Interviewer: The target is the DUF4304 domain-containing protein from Actinoplanes atraurantiacus: MISKQVGPALKAAGFKRSSGTFRLRSGDGDAIVLEFQGSGSSGGDLSLFYLNMAASTGGFLRWQATRGFVEAPRLPRTMPSQWWNRLDAAPDFVDAVVPGFPIGRDTWRLTSPKAAKRCGDLLAAALPARILPQIEKILDHYRQIDDALRAGQVVLPPPPSTALGGFHFVKKPDHPYLAWALSESGGSHGG

The starting minibinder is: MEEEKFKYRGFDVRLIFSDKGTKIKVKNSELPGRPPESASGSKVSKEKAREFAKEMVDMMVDN

Predicted starting complex, target first:
């Protein structure tokens, strides 16, 4: 239902779709992943979903392959990823918050086909115009770190501030990925 | 299909192993209404799946 509006917009931005997952590949195997994840609480005319967002460089995905996630470079997922979050639902589509529990903020709620069309139109506009540029900024941050590693330097500046927030996998200068990536640039590859 | 469950840093962790791959679900025990965070991927050893699940939790707690 949402795919009628969102699919063409993301394809125009260079994404390739597989079921509910959209992947944008760039550079040396870098990836942005957007995943529409249905909720088990959906039913009848009610549709609940999450929009999972992730970004990873090709280096990070190759490192994950050496750790047993061998498909990560070819078929990146929202996890494992270098950066991850769920997109907060727009006010008109946020699921009701249970009193005393600040939950559902990132749960998108569709109550009719008309609501699904309005949500799809909203996301088709917002994803390329507002959301993807912020994800690209996060990915560019990790590209700069990977560039420094290829030059033999370990530099871990703080990530950019974005409205998307989220979780960063590599936060410390002694993180194993940084050592591995530095070693890879020296002609030694883990895979 | 095989499952493993454990607790880690206030999260309930569920690992699901199948011929199709490995699923990892981490649920914050303090937020009963929030659905678990979920990752799916290639088939990995149980040890690697446990490591990754703990990394998911560490990501969420330490950020």
């Amino acid at each position: 239902m949402i795919s009628k509006q969102v699919g063409p917009a993301l394809k125009a931005a260079g994404f390739k779709r597989s079921s509910g997952t959209f992947r944008l590949r760039s550079g040396d195997g870098d990836a942005i992943v957007l995943e529409f994840q249905g909720s088990g609480s959906s039913g009848g005319d009610l549709s609940l979903f999450y929009l999972n967002m992730a970004a990873s460089t090709g280096g990070f995905l190759r490192w994950q392959a050496t750790r047993g996630f061998v498909e990560a470079p070819r078929l990146p997922r929202t996890m494992p990823s270098q950066w991850w979050n769920r997109l907060d639902a727009a006010p008109d589509f946020v699921d009701a918050v249970v009193p005393g529990f600040p939950i559902g903020r990132d749960t998108w709620r569709l109550t009719s086909p008309k609501a699904a069309k309005r949500c799809g139109d909203l996301l088709a506009a917002a994803l390329p115009a507002r959301i993807l540029p912020q994800i690209e900024k996060i990915l560019d941050h990790y590209r700069q770190i990977d560039d420094a590693l290829r030059a033999g330097q370990v530099v871990l500046p703080p990530p950019p501030s974005t409205a998307l927030g989220g979780f960063h996998f590599v936060k410390k200068p002694d993180h194993p990925y940084l050592a591995w990536a530095l070693s890879e640039s020296g002609g030694s590859h883990g895979g | 299909m095989e499952e493993e469950k454990f607790k880690y840093r206030g999260f309930d962790v569920r690992l699901i192993f199948s011929d199709k791959g490995t699923k990892i679900k981490v649920k914050n025990s303090e937020l009963p209404g929030r659905p678990p965070e979920s990752a799916s991927g290639s088939k990995v050893s149980k040890e690697k799946a446990r490591e990754f699940a703990k990394e998911m939790v560490d990501m969420m707690v330490d950020n």

Designer: All structures and binding effects here are computed, not measured.

Interviewer: Does the binder mutation p.Ala39Thr give the target a stronger partner?

Designer: No, a roughly equivalent one is predicted. Ala39, on strand 4, grazes target Met79, whereas Thr39 makes a backbone hydrogen bond to target Arg77. Nearby contacts are both gained and lost, perhaps cancelling out. The starting design remains the incumbent.

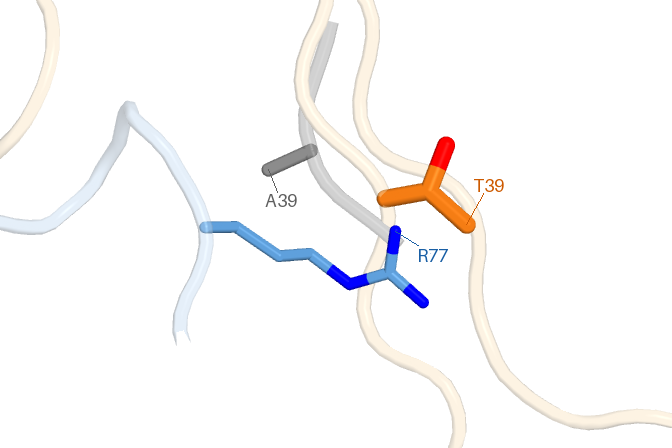
Mutation p.Ala39Thr near target Arg77, with the old binder overlaid on the new pose, the old side chain gray, the new orange and target residues blue. Dashes in these pictures mark polar contacts in a single prediction; the text follows the consensus of the predictions, so the two can differ.

Interviewer: Does the variant with p.Arg34His and p.Glu37Ile gain or lose affinity?

Designer: It gains greatly in predicted affinity and becomes the incumbent. In the binder's loop, Arg34 forms a salt bridge with target Asp106 but sits near the target's positive Arg86. His34 instead packs against and hydrogen-bonds to target Tyr50. On strand 4, Ile37 gives up glutamate's salt bridge to target Arg86, keeps target Trp84 and adds target Met79. Less repulsion and more hydrophobic packing may both help, but neither mutation is isolated.

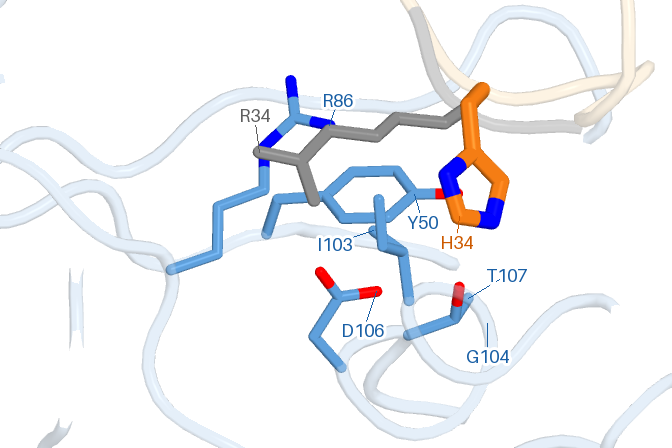
Mutation p.Arg34His near target Tyr50, Arg86 and Asp106, with the old binder overlaid on the new pose.

Interviewer: Suppose someone swaps in p.Met56Gly and p.Asp62Met. Is that an upgrade?

Designer: No, a large predicted downgrade. In the incumbent's helix, Met56 rests against target Met79 and Asp62 makes a backbone hydrogen bond to target Lys171. The variant cannot be placed reliably. Glycine could remove packing and loosen the helix, though either mutation may be responsible.

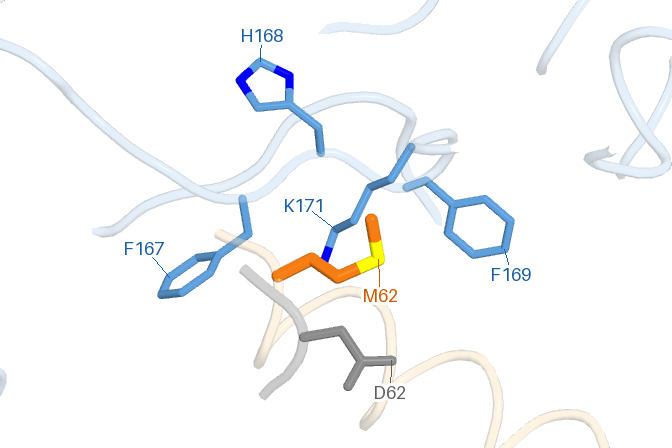
Mutation p.Asp62Met near target Phe169 and Lys171, with the variant overlaid on the earlier pose.

Interviewer: Could you check whether p.Glu55Asn makes a stronger partner?

Designer: It makes a far weaker one in the prediction. Binder Glu55, on the helix, forms a salt bridge with target Arg67 and lies against target Phe169. Shorter, neutral asparagine cannot keep that charge pair, which may explain why no dependable pose emerges.

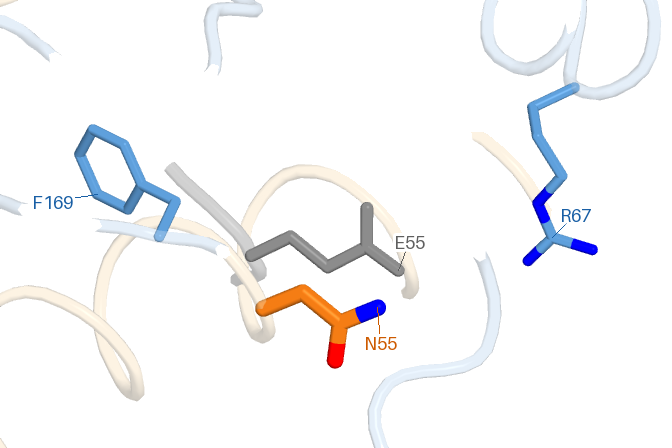
Mutation p.Glu55Asn near target Arg67 and Phe169.

Interviewer: Do p.Glu30Trp and p.Met59Val together gain or lose affinity?

Designer: They lose predicted affinity. Binder position 30 has no stable target contact either way. Helix residue Met59 nestles among target Met79, Trp83, Trp84, Phe167, His168 and Phe169, while valine reaches only Phe169. Binder Glu51 also loses its salt bridge to target Arg67. Lost packing is a plausible cause, but the mutations are not separated.

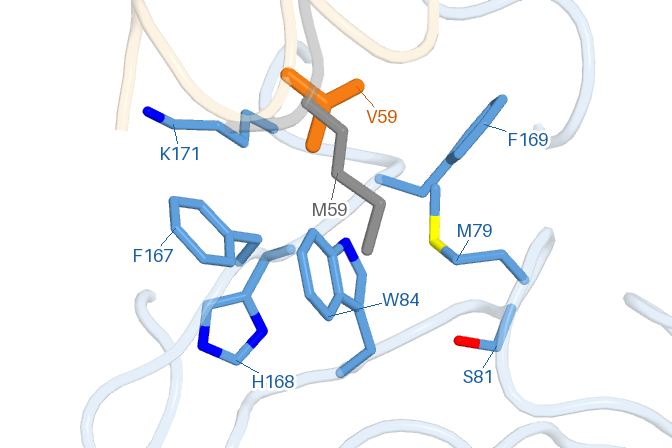
Mutation p.Met59Val near target Met79, Trp84, Phe167 and Phe169.

Interviewer: Would p.Leu31Lys be an upgrade?

Designer: Yes, a predicted upgrade, and it carries forward. Loop residue Leu31 has no lasting target contact, and lysine only brushes target Phe101. Binder Asp58 gains a backbone hydrogen bond to target Lys171, while binder Gly33 and His34 lose hydrogen bonds. Lysine may suit an exposed loop, but the contacts don't clearly explain the gain.

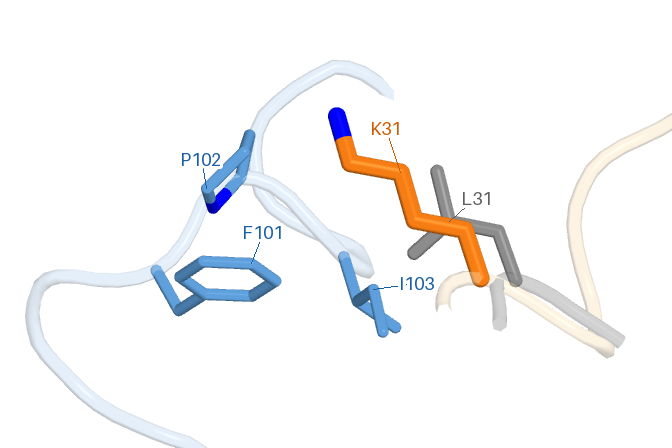
Mutation p.Leu31Lys near target Phe101, Pro102 and Ile103.

Interviewer: Does p.Asn63Tyr give the target a stronger partner?

Designer: No, a much weaker one is expected. The binder's terminal Asn63 only skims target Lys171, yet the variant has no reliable pose. The ring may be too bulky there; that light contact explains little.

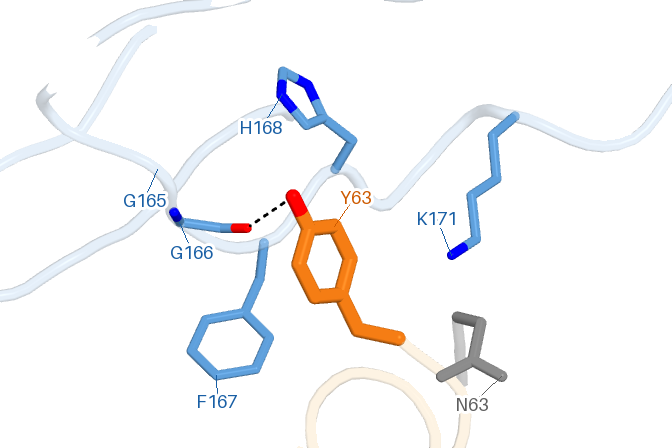
Mutation p.Asn63Tyr near target Gly166, Phe167 and Lys171.

Interviewer: Does affinity rise or fall with p.Lys31Arg and p.Gly41Leu?

Designer: Computed affinity falls sharply. Arg31 grazes target Pro102 and Ile103 instead of Phe101. On strand 4, Leu41 presses against target Phe69, which glycine hardly reaches, while binder Thr22 and Ile24 lose that ring and binder Phe52 leaves target Arg67. Leucine may crowd this patch, though arginine could contribute.

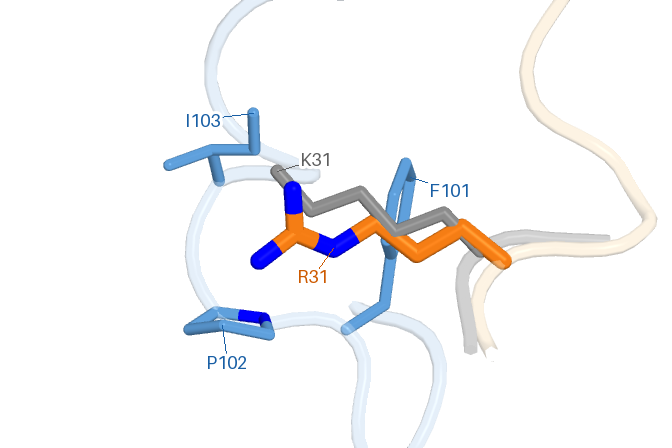
Mutation p.Lys31Arg near target Phe101, Pro102 and Ile103.

Interviewer: Suppose p.Glu30Val goes in. Is that an upgrade?

Designer: No, a large modelled downgrade. Neither side chain holds a steady contact with the target, but binder His34 stops packing against target Tyr50. An indirect effect on loop shape is possible, though the size of the loss is unexplained.

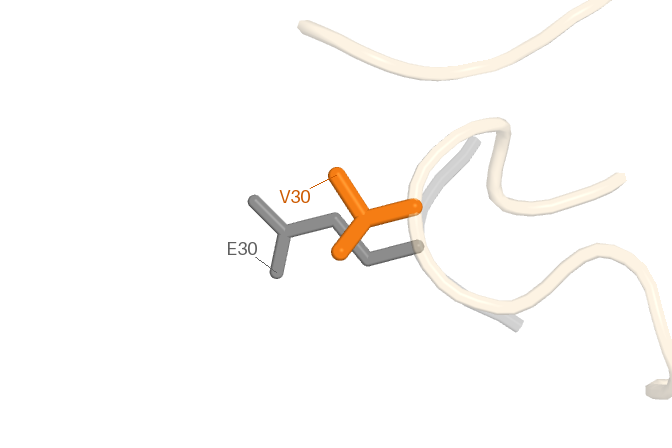
Mutation p.Glu30Val, with no target residue near enough to draw.

Interviewer: Is the p.Met60Tyr variant a stronger partner than the incumbent?

Designer: No, it is predicted to be far weaker. Helix residue Met60 fits against target Trp84 and Phe167, and with tyrosine no trustworthy pose appears. A rigid ring with a polar tip may not fit where flexible methionine does.

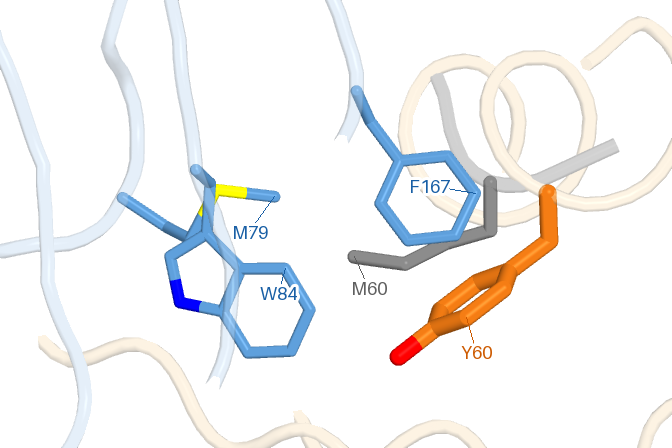
Mutation p.Met60Tyr near target Met79, Trp84 and Phe167.

Interviewer: Explain whether p.Phe52Gly with p.Glu55Asp gains or loses affinity.

Designer: The predicted loss is large. Binder Phe52 lies against target Arg67 and Phe69, and binder Glu55 pairs with that same arginine. The variant has no convincing placement. Glycine removes the ring and aspartate shortens the charge's reach, so either could undermine the helix's grip.

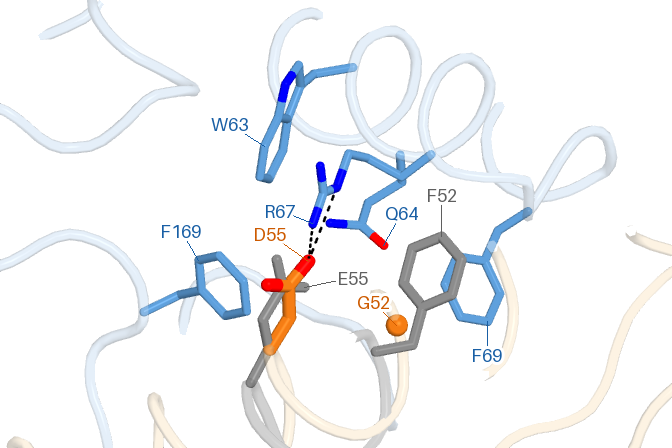
Mutations p.Phe52Gly and p.Glu55Asp near target Arg67, Phe69 and Phe169.

Interviewer: Would swapping in p.Gly41Thr upgrade binding?

Designer: Yes, predicted binding improves, making this the incumbent. Where glycine just brushes target Phe69 and Val70, Thr41 packs against target Gly68 and Phe69. Binder Ser42 moves its backbone pairing from target Phe69 to Gly68, and binder Gly33 and His34 regain hydrogen bonds to target Ser39 and Tyr50. Binder Thr22 and Ile24 lose target Phe69 here too, so that loss alone cannot explain the leucine variant. Compact, strand-favoring threonine probably fits well.

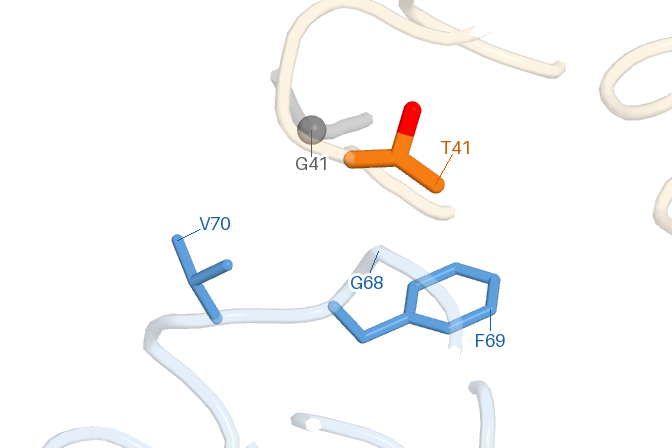
Mutation p.Gly41Thr near target Gly68, Phe69 and Val70.

Interviewer: Does p.Phe52Glu make a stronger partner?

Designer: No, a far weaker one is computed. Glu52 still touches target Phe69 and forms a salt bridge with target Arg67, but elsewhere the binder loses hydrogen bonds to target Ser39 and Asp106. A charge pair apparently cannot replace phenylalanine's broad packing surface.

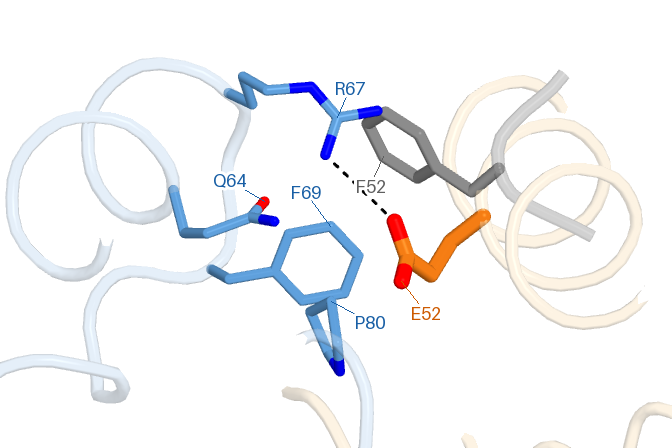
Mutation p.Phe52Glu near target Arg67, Phe69 and Pro80.

Interviewer: Is affinity gained or lost with p.His34Lys and p.Ser42Leu?

Designer: Much predicted affinity is lost. His34 engages target Tyr50, Ile103 and Asp106, whereas Lys34 finds no steady partner. Ser42 hydrogen-bonds to target Gly68 and rests on target Val70, whereas Leu42 only grazes target Arg77, Met79 and Pro80 in a shifted pose. Disturbing loop and strand together may let the binder slip.

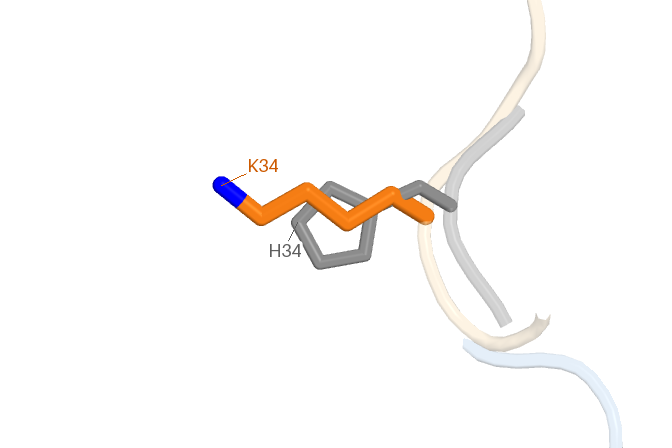
Mutation p.His34Lys, with the old binder overlaid on the new pose and no target residue near enough to draw.

Interviewer: Suppose someone introduces p.Pro36Asn and p.Met59Leu. An upgrade?

Designer: No, a steep predicted downgrade. Asn36 keeps proline's backbone hydrogen bond to target Gln37, but binder His34 loses target Tyr50. Leu59, like valine, retains only target Phe169 from methionine's pocket. A looser loop, a poorly filled pocket or both could be responsible.

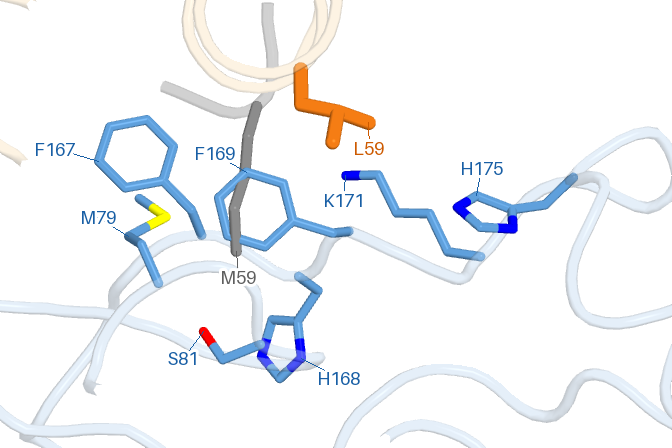
Mutation p.Met59Leu near target Met79, Phe167, His168 and Phe169.

Interviewer: Does p.His34Lys alone give the target a stronger partner?

Designer: No, a weaker one is predicted. Lys34 packs against target Tyr50 and forms a salt bridge with target Asp106, but lacks histidine's hydrogen bond to Tyr50 and contact with target Ile103. The ring seems to suit this site better than a flexible positive charge. The milder loss here suggests that p.Ser42Leu adds harm in the paired variant.

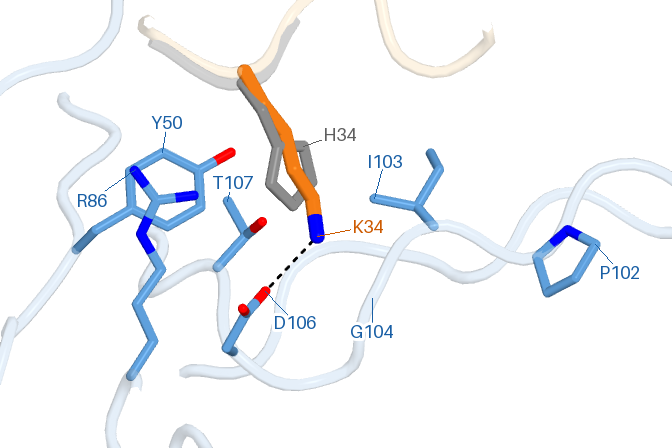
Mutation p.His34Lys near target Tyr50, Arg86, Ile103 and Asp106.

Interviewer: Which design is best overall?

Designer: The one carrying p.Leu31Lys, p.Arg34His, p.Glu37Ile and p.Gly41Thr, with a confidently modelled interface and far better predicted binding than the start: MEEEKFKYRGFDVRLIFSDKGTKIKVKNSEKPGHPPISASTSKVSKEKAREFAKEMVDMMVDN

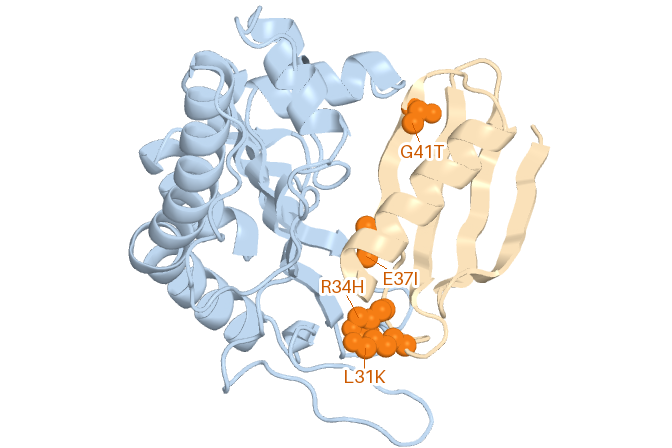
The final complex, with the target pale blue, the binder pale orange and side chains that differ from the start as orange spheres.

Interviewer: What does this target want from a binder?

Designer: In the binder's loop, the predictions favor histidine at 34, packing and hydrogen-bonding around target Tyr50 and Asp106, and, for unclear reasons, lysine at 31. Along strand 4, they favor hydrophobic Ile37 against target Met79 and Trp84, though its benefit is seen only alongside His34, and small, polar Thr41 and Ser42 beside target Gly68 to Val70.

On the binder's helix, they favor aromatic Phe52 and long, acidic Glu55 around target Arg67, plus flexible methionines at 56, 59 and 60 against the target patch of Met79, Trp84, Phe167 and Phe169.

They argue against trading the rings at binder positions 34 or 52 for salt bridges, tyrosine at 60 or 63, and valine at 30, even though that position makes no steady contact. Helix glycines, branched residues at 59 and leucine at 41 or 42 also look unfavorable, on evidence from paired mutations only.